Scientist: The target is the HTH-type transcriptional regulator Xre from Clostridia, and the binder is an antibody Fv.

Target sequence: MVDFGNTLKTLRLYNKMTQAQLAQKLGLTKSVISAYENGLRLPSYDILIHIAKIFKVTTDYLLNVETPNNIDLSGLSAAEKEALLKLIQAMKQKRLCNSEEHY

Starting heavy and light chains, each numbered straight through from its first residue: VH: QVQLVQSGAEVKKPGASVKVSCKASGYNFTESVFVWVRQAPGQGLEWMGDLAVKFNKVFYSENFKGRVTMTRDTSTSTVYMELSSLRSEDTAVYYCARTNLETEAIDHWGQGTLVTVSS VL: DIQMTQSPSSLSASVGDRVTITCQASQDIDKYLSWYQQKPGKAPKLLIYYASSLADGVPSRFSGSGSGQDYTLTISSLQPEDFATYYCLQNYSSQDTFGQGTKLEIK

Predicted complex (target, then binder):
């Protein structure tokens, strides 16, 4: 089953858009959007990128290739971001000390 | 299966605020779209807004914009609707509901919460 | 906003009758219309989605039709349990709107 079609439909619905409205934003027809959502057709590389921009997601998200290590830092100050990075590094250093037996 | 359980009835004075909760179970909560709909006594249904949980995307009815706030708490699988500056005409049953992503229609409804605004 | 006008506002009919309720949108809504049944003291129940698709568990005597601005809910042979108020809903725009409702009373 083509997961891209379901992901596209879900994103469209999260944004309260009809197939016709999405088609207009992409320079496509409603029938092409319907074909994408029903798994009958796949978008070109250029259309995939355009979809990602419209919905502010990655192409990995659209293709169901998720990267679990991504953290959204938007809305944090520079000081808060730096503090978070230092915490992450400290936690990584602690794990290295705990695995000292692999020598 | 899928259930939406709302908080209990409330009595408020004009000018106050009310916050109605809706706890979802049997759902993939983070992938869900929730809808709030109200019904004044003897009146029809009135759409208040949508909340898409994953990206915290909200859409409010123009009739309520500025008075209604919809939020979610993913740790408790709960969505909230807060209506401020209450008036007597806000007396209604408030429903939370879910949009089915396959049919694009509202397929599950909470039991409703009666909010009475009286002096 | 897209206005939804239901007709009639109320009607009385007998068991076995064919009943038709209409909903007119103020603009083309491209079949983004659903029908709901509400009985007294209960939450609404989905009957029809996308103008004509029957929701799961809904009796086949219910049907929907229409396109553009004009939509119809039909009950082919009215049953006693069909006493209720019926609403249409458009979700074509980002501002969803219900029709005002049609109260169906059984004679």
């Amino acid at each position: 089953m083509v997961d891209f079609g379901n992901t596209l439909k879900t994103l469209r619905l999260y944004n309260k858009m009809t197939q016709a409205q999405l088609a207009q934003k992409l320079g496509l027809t409603k029938s092409v959007i319907s074909a994408y959502e029903n798994g009958l057709r796949l978008p070109s590389y250029d259309i995939l990128i355009h979809i990602a921009k419209i919905f502010k997601v990655t192409t990995d998200y659209l293709l169901n290739v998720e990267t679990p290590n991504n953290i959204d830092l938007s809305g944090l100050s520079a000081a808060e971001k730096e503090a978070l990075l230092k915490l992450i590094q400290a936690m990584k250093q602690k794990r290295l000390c705990n695995s000292e037996e692999h020598y | 299966q899928v259930q939406l359980v709302q908080s209990g009835a409330e009595v408020k004075k004009p000018g106050a605020s009310v916050k109605v909760s809706c706890k979802a179970s049997g759902y993939n909560f983070t992938e869900s779209v929730f809808v709030w709909v109200r019904q004044a006594p003897g009146q029809g249904l009135e759409w208040m807004g949508d909340l898409a949980v994953k990206f915290n995307k909200v859409f409010y009815s123009e009739n309520f914009k500025g008075r209604v706030t919809m939020t979610r708490d993913t740790s408790t699988s709960t969505v909230y609707m807060e209506l401020s500056s209450l008036r007597s005409e806000d007396t209604a049953v408030y429903y939370c509901a879910r949009t089915n992503l396959e049919t694009e229609a509202i397929d599950h409804w909470g039991q409703g919460t009666l909010v009475t605004v009286s002096s | 906003d897209i206005q939804m006008t239901q007709s009639p506002s109320s009607l009385s009919a007998s068991v076995g009758d064919r009943v038709t309720i209409t909903c007119q949108a103020s603009q083309d809504i491209d079949k983004y219309l659903s029908w709901y049944q509400q009985k007294p003291g209960k939450a609404p129940k989905l009957l029809i989605y996308y103008a004509s698709s029957l929701a799961d568990g809904v009796p086949s005597r219910f049907s929907g039709s229409g396109s553009g601005q004009d939509y119809t809910l039909t009950i082919s042979s009215l049953q006693p349990e069909d006493f209720a108020t019926y609403y249409c809903l458009q979700n074509y725009s980002s501002q969803d709107t219900f029709g005002q409702g049609t109260k169906l009373e059984i004679k």

Every structure here is a computed model, and every effect on binding we discuss comes from a computed score of the interface, not from an experiment. First mutation: heavy K54W, in CDR-H2. What is its impact on binding strength?

Colleague: Predicted binding strength decreases, so the parent sequence stays as it is. Heavy Lys54 lies against two target tyrosines, Tyr14 and Tyr61. Trp54 keeps Tyr14 but loses Tyr61, and heavy Glu31 loses its side-chain hydrogen bond to Tyr14. Heavy Lys57 gains contact with target Asn15, which doesn't make up the difference. Aromatic bulk beside two tyrosines sounds attractive, but here it probably costs more contact than it brings.

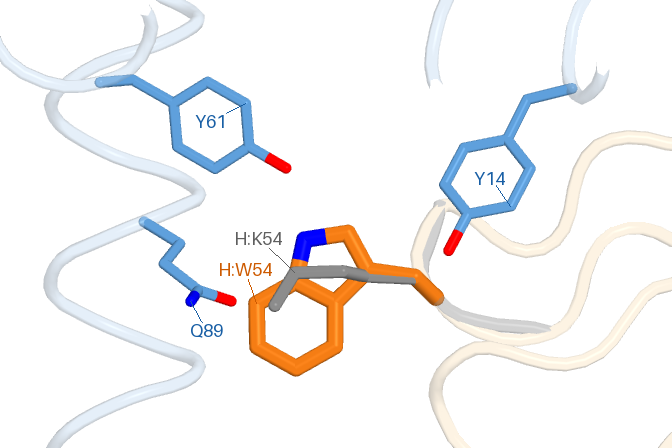
Close-up of heavy K54W with target Tyr14 and Tyr61, the old side chain in gray, the new one in orange and the target's residues in blue. Only one of the repeated predictions is pictured each time, with dashes for its possible hydrogen bonds; some don't hold up in repeat predictions, and the text doesn't count them.

Scientist: Next, a double variant on the heavy chain: A52S + T103I, one in CDR-H2 and one in CDR-H3. How would you characterise its impact on the bound state?

Colleague: The bound state is predicted to be destabilised, and neither mutation is kept. The contacts don't say why. Residue 52 touches target Tyr14 as alanine and still does as serine. Residue 103 has no steady target contact either way. With both changed at once, I can't assign the loss to one of them.

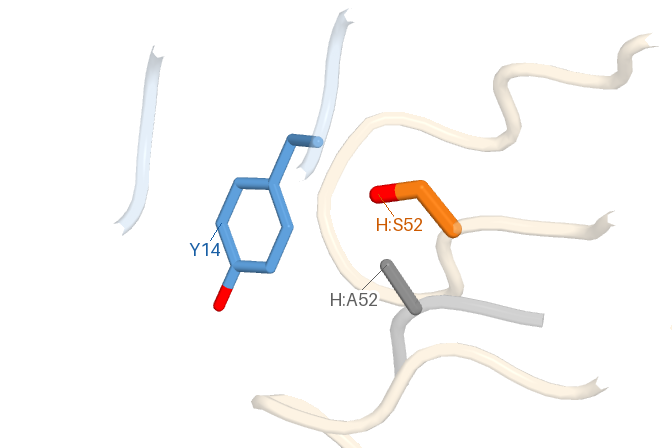
Close-up of heavy A52S with target Tyr14.

Scientist: Now the light chain: Y32F in CDR-L1, which removes just a hydroxyl. What do you predict for complex formation with the target?

Colleague: Complex formation is predicted to be strongly disfavoured, so Tyr32 stays. In the parent sequence, light Tyr32 rests against target Thr18, and its side chain hydrogen-bonds to the backbone of target Gln19. Phe32 has no steady contact with the target at all. Phenylalanine has no hydroxyl to make that hydrogen bond, which is the likely reason for the drop. Heavy Glu104 also no longer sits close to target Glu37, a like-charge pairing, but losing that doesn't rescue the variant.

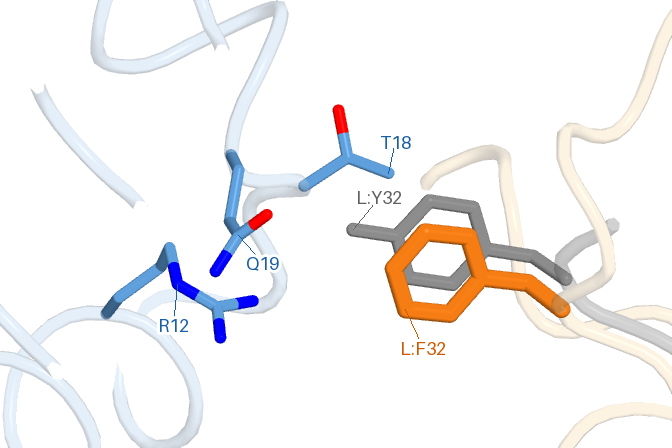
Close-up of light Y32F with target Arg12, Thr18 and Gln19.

Scientist: Light N91E, in CDR-L3, adds a negative charge. If it were the only difference from the parent sequence, would binding remain the same?

Colleague: Yes, by the prediction it would remain about the same, and the parent sequence is unchanged. Light Asn91 only grazes target Thr18, and Glu91 does no more. A side chain with so little contact probably has little to lose or gain.

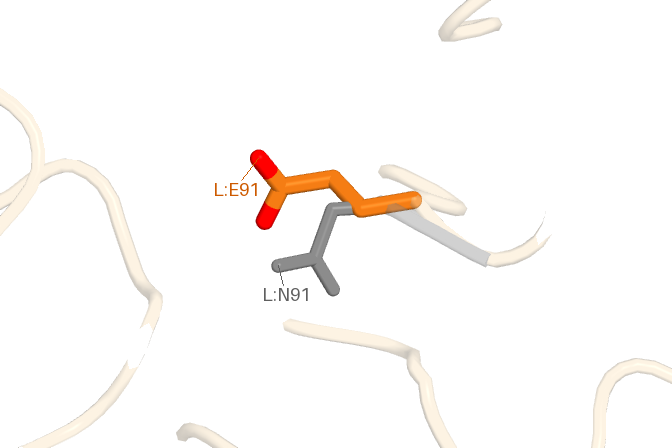
Close-up of light N91E, where no target residue is close enough to be drawn.

Scientist: Back in CDR-H2, heavy K57L swaps a charged side chain for a greasy one. Does it improve binding, or is it a liability?

Colleague: It's a serious liability by the prediction, and Lys57 stays. Heavy Lys57 hydrogen-bonds to target Asn15. Leucine's side chain can't form a hydrogen bond, so that link is presumably lost. The model of this variant isn't reliable enough to show what replaces it, so the explanation rests on the old contact alone.

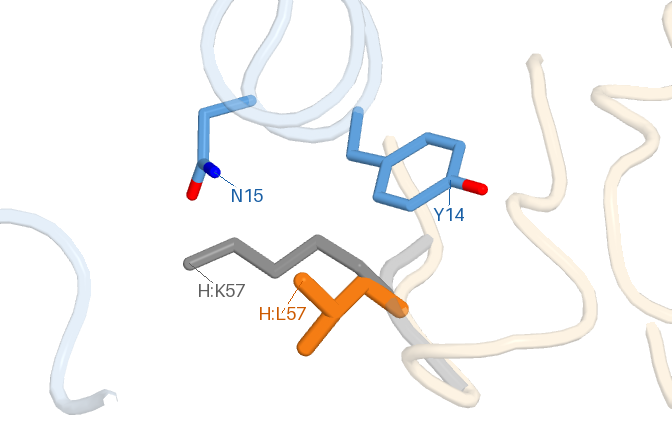
Close-up of heavy K57L, laid onto the earlier design's pose, with target Tyr14 and Asn15.

Scientist: Let's take heavy A52S by itself, without T103I. Would you classify its effect on binding as increased, decreased or unchanged?

Colleague: Decreased, by the prediction, and Ala52 is retained. So the serine is enough to weaken the parent sequence without any help from T103I, whose own effect remains unknown. The contacts still don't explain it: Ser52 touches target Tyr14 as alanine did, and heavy Lys57 even gains contact with target Asn15. Perhaps the small, nonpolar alanine simply suits this spot better than a polar side chain.

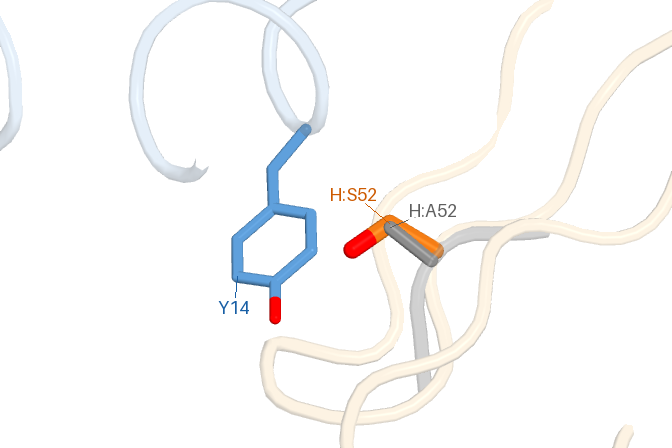
Close-up of heavy A52S with target Tyr14.

Scientist: Another heavy-chain pair, K54E + E102K, reverses the charge at one position in CDR-H2 and one in CDR-H3. What is the impact on binding strength?

Colleague: Predicted binding strength increases, and both mutations enter the parent sequence. Glu54 still lies against target Tyr14 and Tyr61, as Lys54 did, and now hydrogen-bonds to both. At 102, the hydrogen bond to target Lys9 comes from the binder's backbone, and it survives the change of side chain. There is a cost: heavy Glu31 loses its hydrogen bonds to Tyr14. The new bonds at 54 are a plausible source of the gain, but the mutations were never separated, so E102K may contribute too.

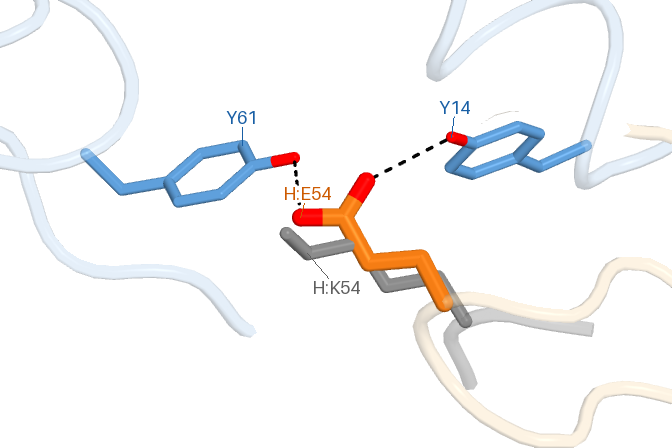
Close-up of heavy K54E with target Tyr14 and Tyr61.

Scientist: On that new parent sequence, light Y32N puts a smaller polar side chain where the tyrosine was. How would you characterise its impact on the bound state?

Colleague: The bound state is predicted to be destabilised, so Tyr32 stays again. Asn32 merely brushes target Thr18, and the hydrogen bond to the backbone of target Gln19 is gone. Asparagine is polar, but it is smaller than tyrosine and has no aromatic ring, so it probably can't fill the same role.

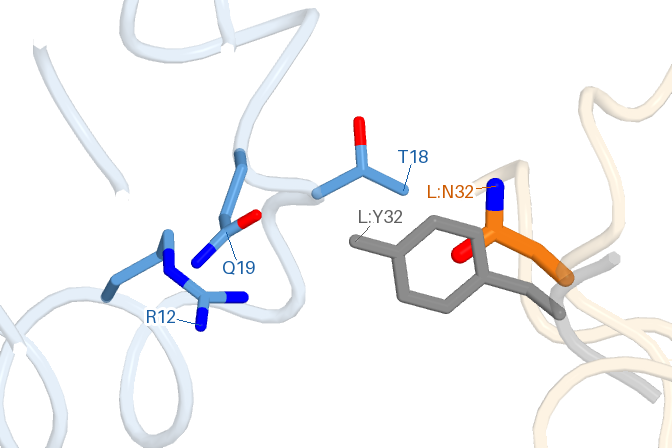
Close-up of light Y32N with target Arg12, Thr18 and Gln19.

Scientist: Heavy E104Y, in CDR-H3, trades an acid for an aromatic. What do you predict for complex formation?

Colleague: Complex formation is predicted to be disfavoured, and Glu104 is kept. Heavy Glu104 forms salt bridges with target Lys9 and Arg12 and also touches Lys9 and Leu13. Tyr104 keeps only the Leu13 contact. Heavy Trp47 also loses target Lys16, and light Tyr50 loses a hydrogen bond to target Lys30, while heavy Leu101 gains Tyr14. The likeliest reason is charge: a neutral tyrosine can't form a salt bridge with two basic residues.

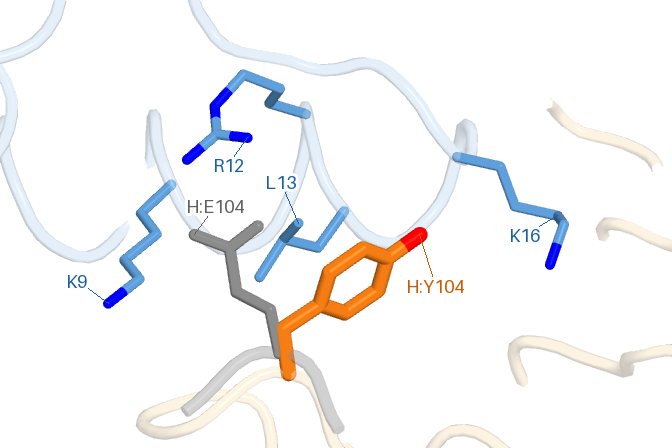
Close-up of heavy E104Y with target Lys9, Arg12, Leu13 and Lys16.

Scientist: Then heavy E104D, which keeps the negative charge on a shorter side chain. If that were the only difference from the parent sequence, would binding remain the same?

Colleague: No, it is predicted to decrease sharply, and Glu104 stays. The variant's modelled pose is too uncertain to read contacts from. Aspartate is one carbon shorter than glutamate, so it may not reach Lys9 and Arg12 as well. Taken with E104Y, this suggests that the position needs both the charge and the length.

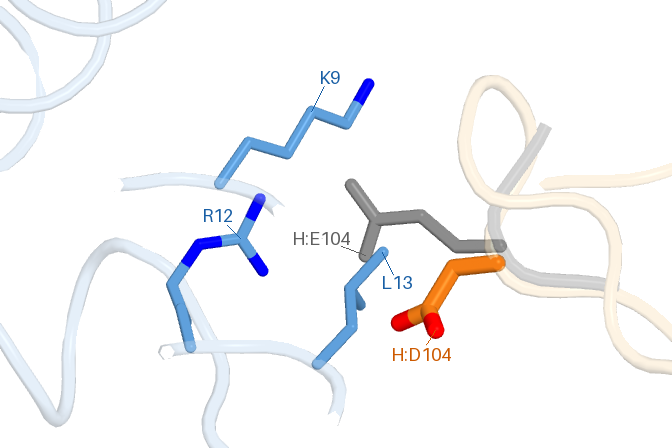
Close-up of heavy E104D, laid onto the earlier design's pose, with target Lys9, Arg12 and Leu13.

Scientist: Here is a pair across the chains: heavy F59L in CDR-H2 + light S94E in CDR-L3. Does it improve binding, or is it a liability?

Colleague: It's predicted to be a severe liability, and neither mutation is carried forward. In the parent sequence, heavy Phe59 lies against target Asn15 and Lys16, and light Ser94 touches Lys16 from the other chain. No trustworthy pose emerges for the variant, so the new contacts are unknown. Leucine lacks phenylalanine's aromatic ring, which may matter beside Lys16, but the pair can't tell us which mutation does the damage.

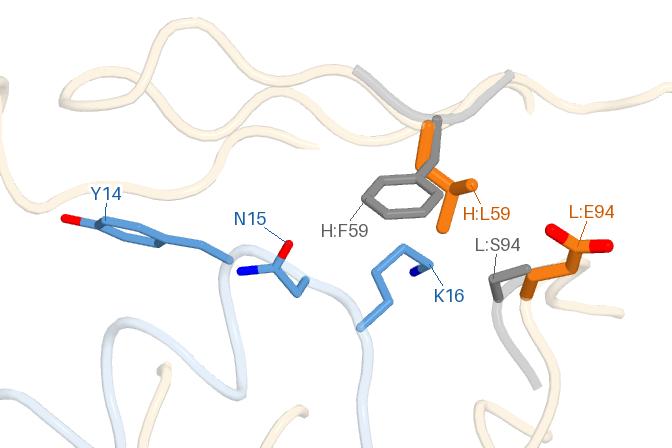
Close-up of light S94E and heavy F59L, laid onto the earlier design's pose, with target Tyr14, Asn15 and Lys16.

Scientist: Heavy V33I, in CDR-H1, adds a single carbon. Is binding increased, decreased or unchanged?

Colleague: Increased, by the prediction, and Ile33 joins the parent sequence. Heavy Val33 touches target Tyr14; Ile33 keeps that contact and adds target Leu13. The slightly larger hydrophobic side chain probably buries a little more nonpolar surface.

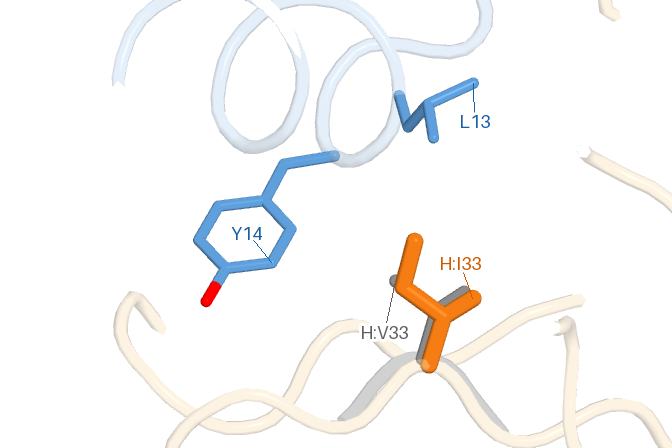
Close-up of heavy V33I with target Leu13 and Tyr14.

Scientist: Light Y32W returns to CDR-L1 with a larger aromatic. What is its impact on binding strength?

Colleague: Predicted binding strength decreases greatly, and Tyr32 remains. Trp32 still rests against target Thr18, but the hydrogen bond to the backbone of Gln19 disappears, as does the one from light Tyr50 to target Lys30. That hydrogen bond to Gln19 is missing from all three replacements at 32, so an aromatic ring alone seems not to be enough.

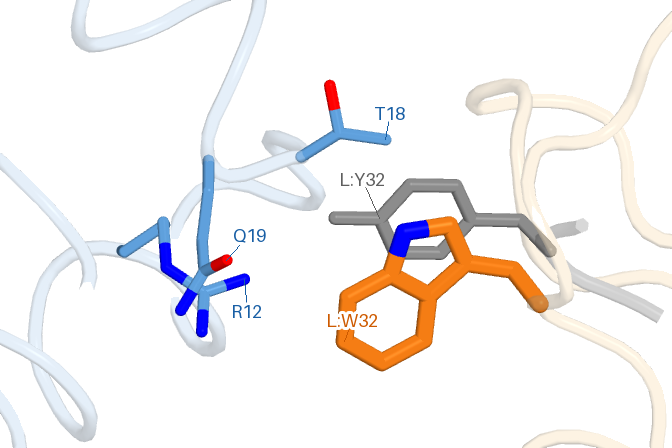
Close-up of light Y32W with target Arg12, Thr18 and Gln19.

Scientist: Two mutations in CDR-L3, light Y92D + S94P: how would you characterise their impact on the bound state?

Colleague: The bound state is predicted to be destabilised, and the parent sequence keeps Tyr92 and Ser94. Asp92 retains the backbone hydrogen bond to target Gln21 but loses the contact with Thr18 that Tyr92 made. Pro94 still touches Lys16, as Ser94 did. Losing tyrosine's bulk at 92 is the visible change, though the two mutations weren't tested apart.

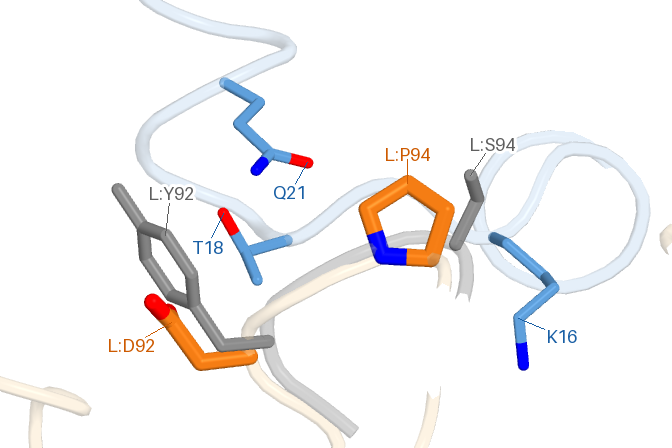
Close-up of light Y92D and S94P with target Lys16, Thr18 and Gln21.

Scientist: Heavy E31K, in CDR-H1, reverses a charge. What do you predict for complex formation with the target?

Colleague: Complex formation is predicted to be favoured, and Lys31 enters the parent sequence. By this stage heavy Glu31 only skims target Tyr14, having lost its hydrogen bonds when K54E + E102K came in. Lys31 hydrogen-bonds to target Tyr61 instead. Lysine's longer side chain may help it get there.

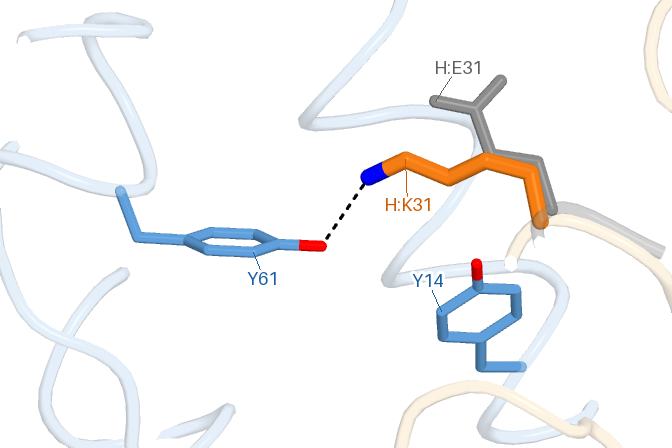
Close-up of heavy E31K with target Tyr14 and Tyr61.

Scientist: Which sequence is the overall best, and what does it teach about this target?

Colleague: It is the last parent sequence, which carries heavy E31K, V33I, K54E and E102K, and its predicted binding is far better than the starting design's.

Final heavy and light chains: VH: QVQLVQSGAEVKKPGASVKVSCKASGYNFTKSIFVWVRQAPGQGLEWMGDLAVEFNKVFYSENFKGRVTMTRDTSTSTVYMELSSLRSEDTAVYYCARTNLKTEAIDHWGQGTLVTVSS VL: DIQMTQSPSSLSASVGDRVTITCQASQDIDKYLSWYQQKPGKAPKLLIYYASSLADGVPSRFSGSGSGQDYTLTISSLQPEDFATYYCLQNYSSQDTFGQGTKLEIK

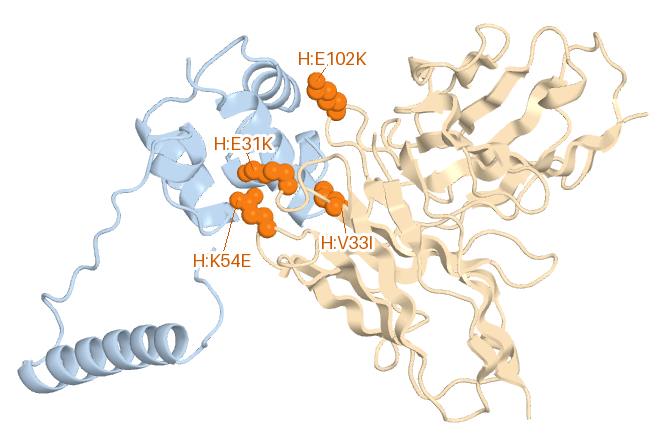
The whole final complex, with the target in pale blue, the binder in pale orange and the side chains that differ from the start as orange spheres.

Scientist: So what does this target want from a binder?

Colleague: The predictions favor matching its basic residues with acids of the right length. Heavy Glu104 is the tested case, facing Lys9 and Arg12: keep it, and avoid both a neutral aromatic and the shorter aspartate. Heavy Asp50 and light Asp96 pair with Lys16, and light Asp30 with Lys30, but those three were never mutated.

Around Tyr14 and Tyr61, the predictions favor side chains that can hydrogen-bond: glutamate at heavy 54, with some doubt because it arrived alongside E102K, and lysine at heavy 31. Tryptophan at 54 is best avoided. Heavy 33 favors isoleucine, which reaches Leu13 as well as Tyr14, and heavy 52 favors alanine over serine, for reasons the contacts don't show.

Keep lysine at heavy 57 for Asn15, and tyrosine at light 32, where phenylalanine, asparagine and tryptophan all lose the hydrogen bond to Gln19. Heavy Phe59 and light Tyr92 and Ser94 look worth keeping, but they were changed only in pairs, so their separate weights are unknown. Light 91, at the margin, appears to tolerate change.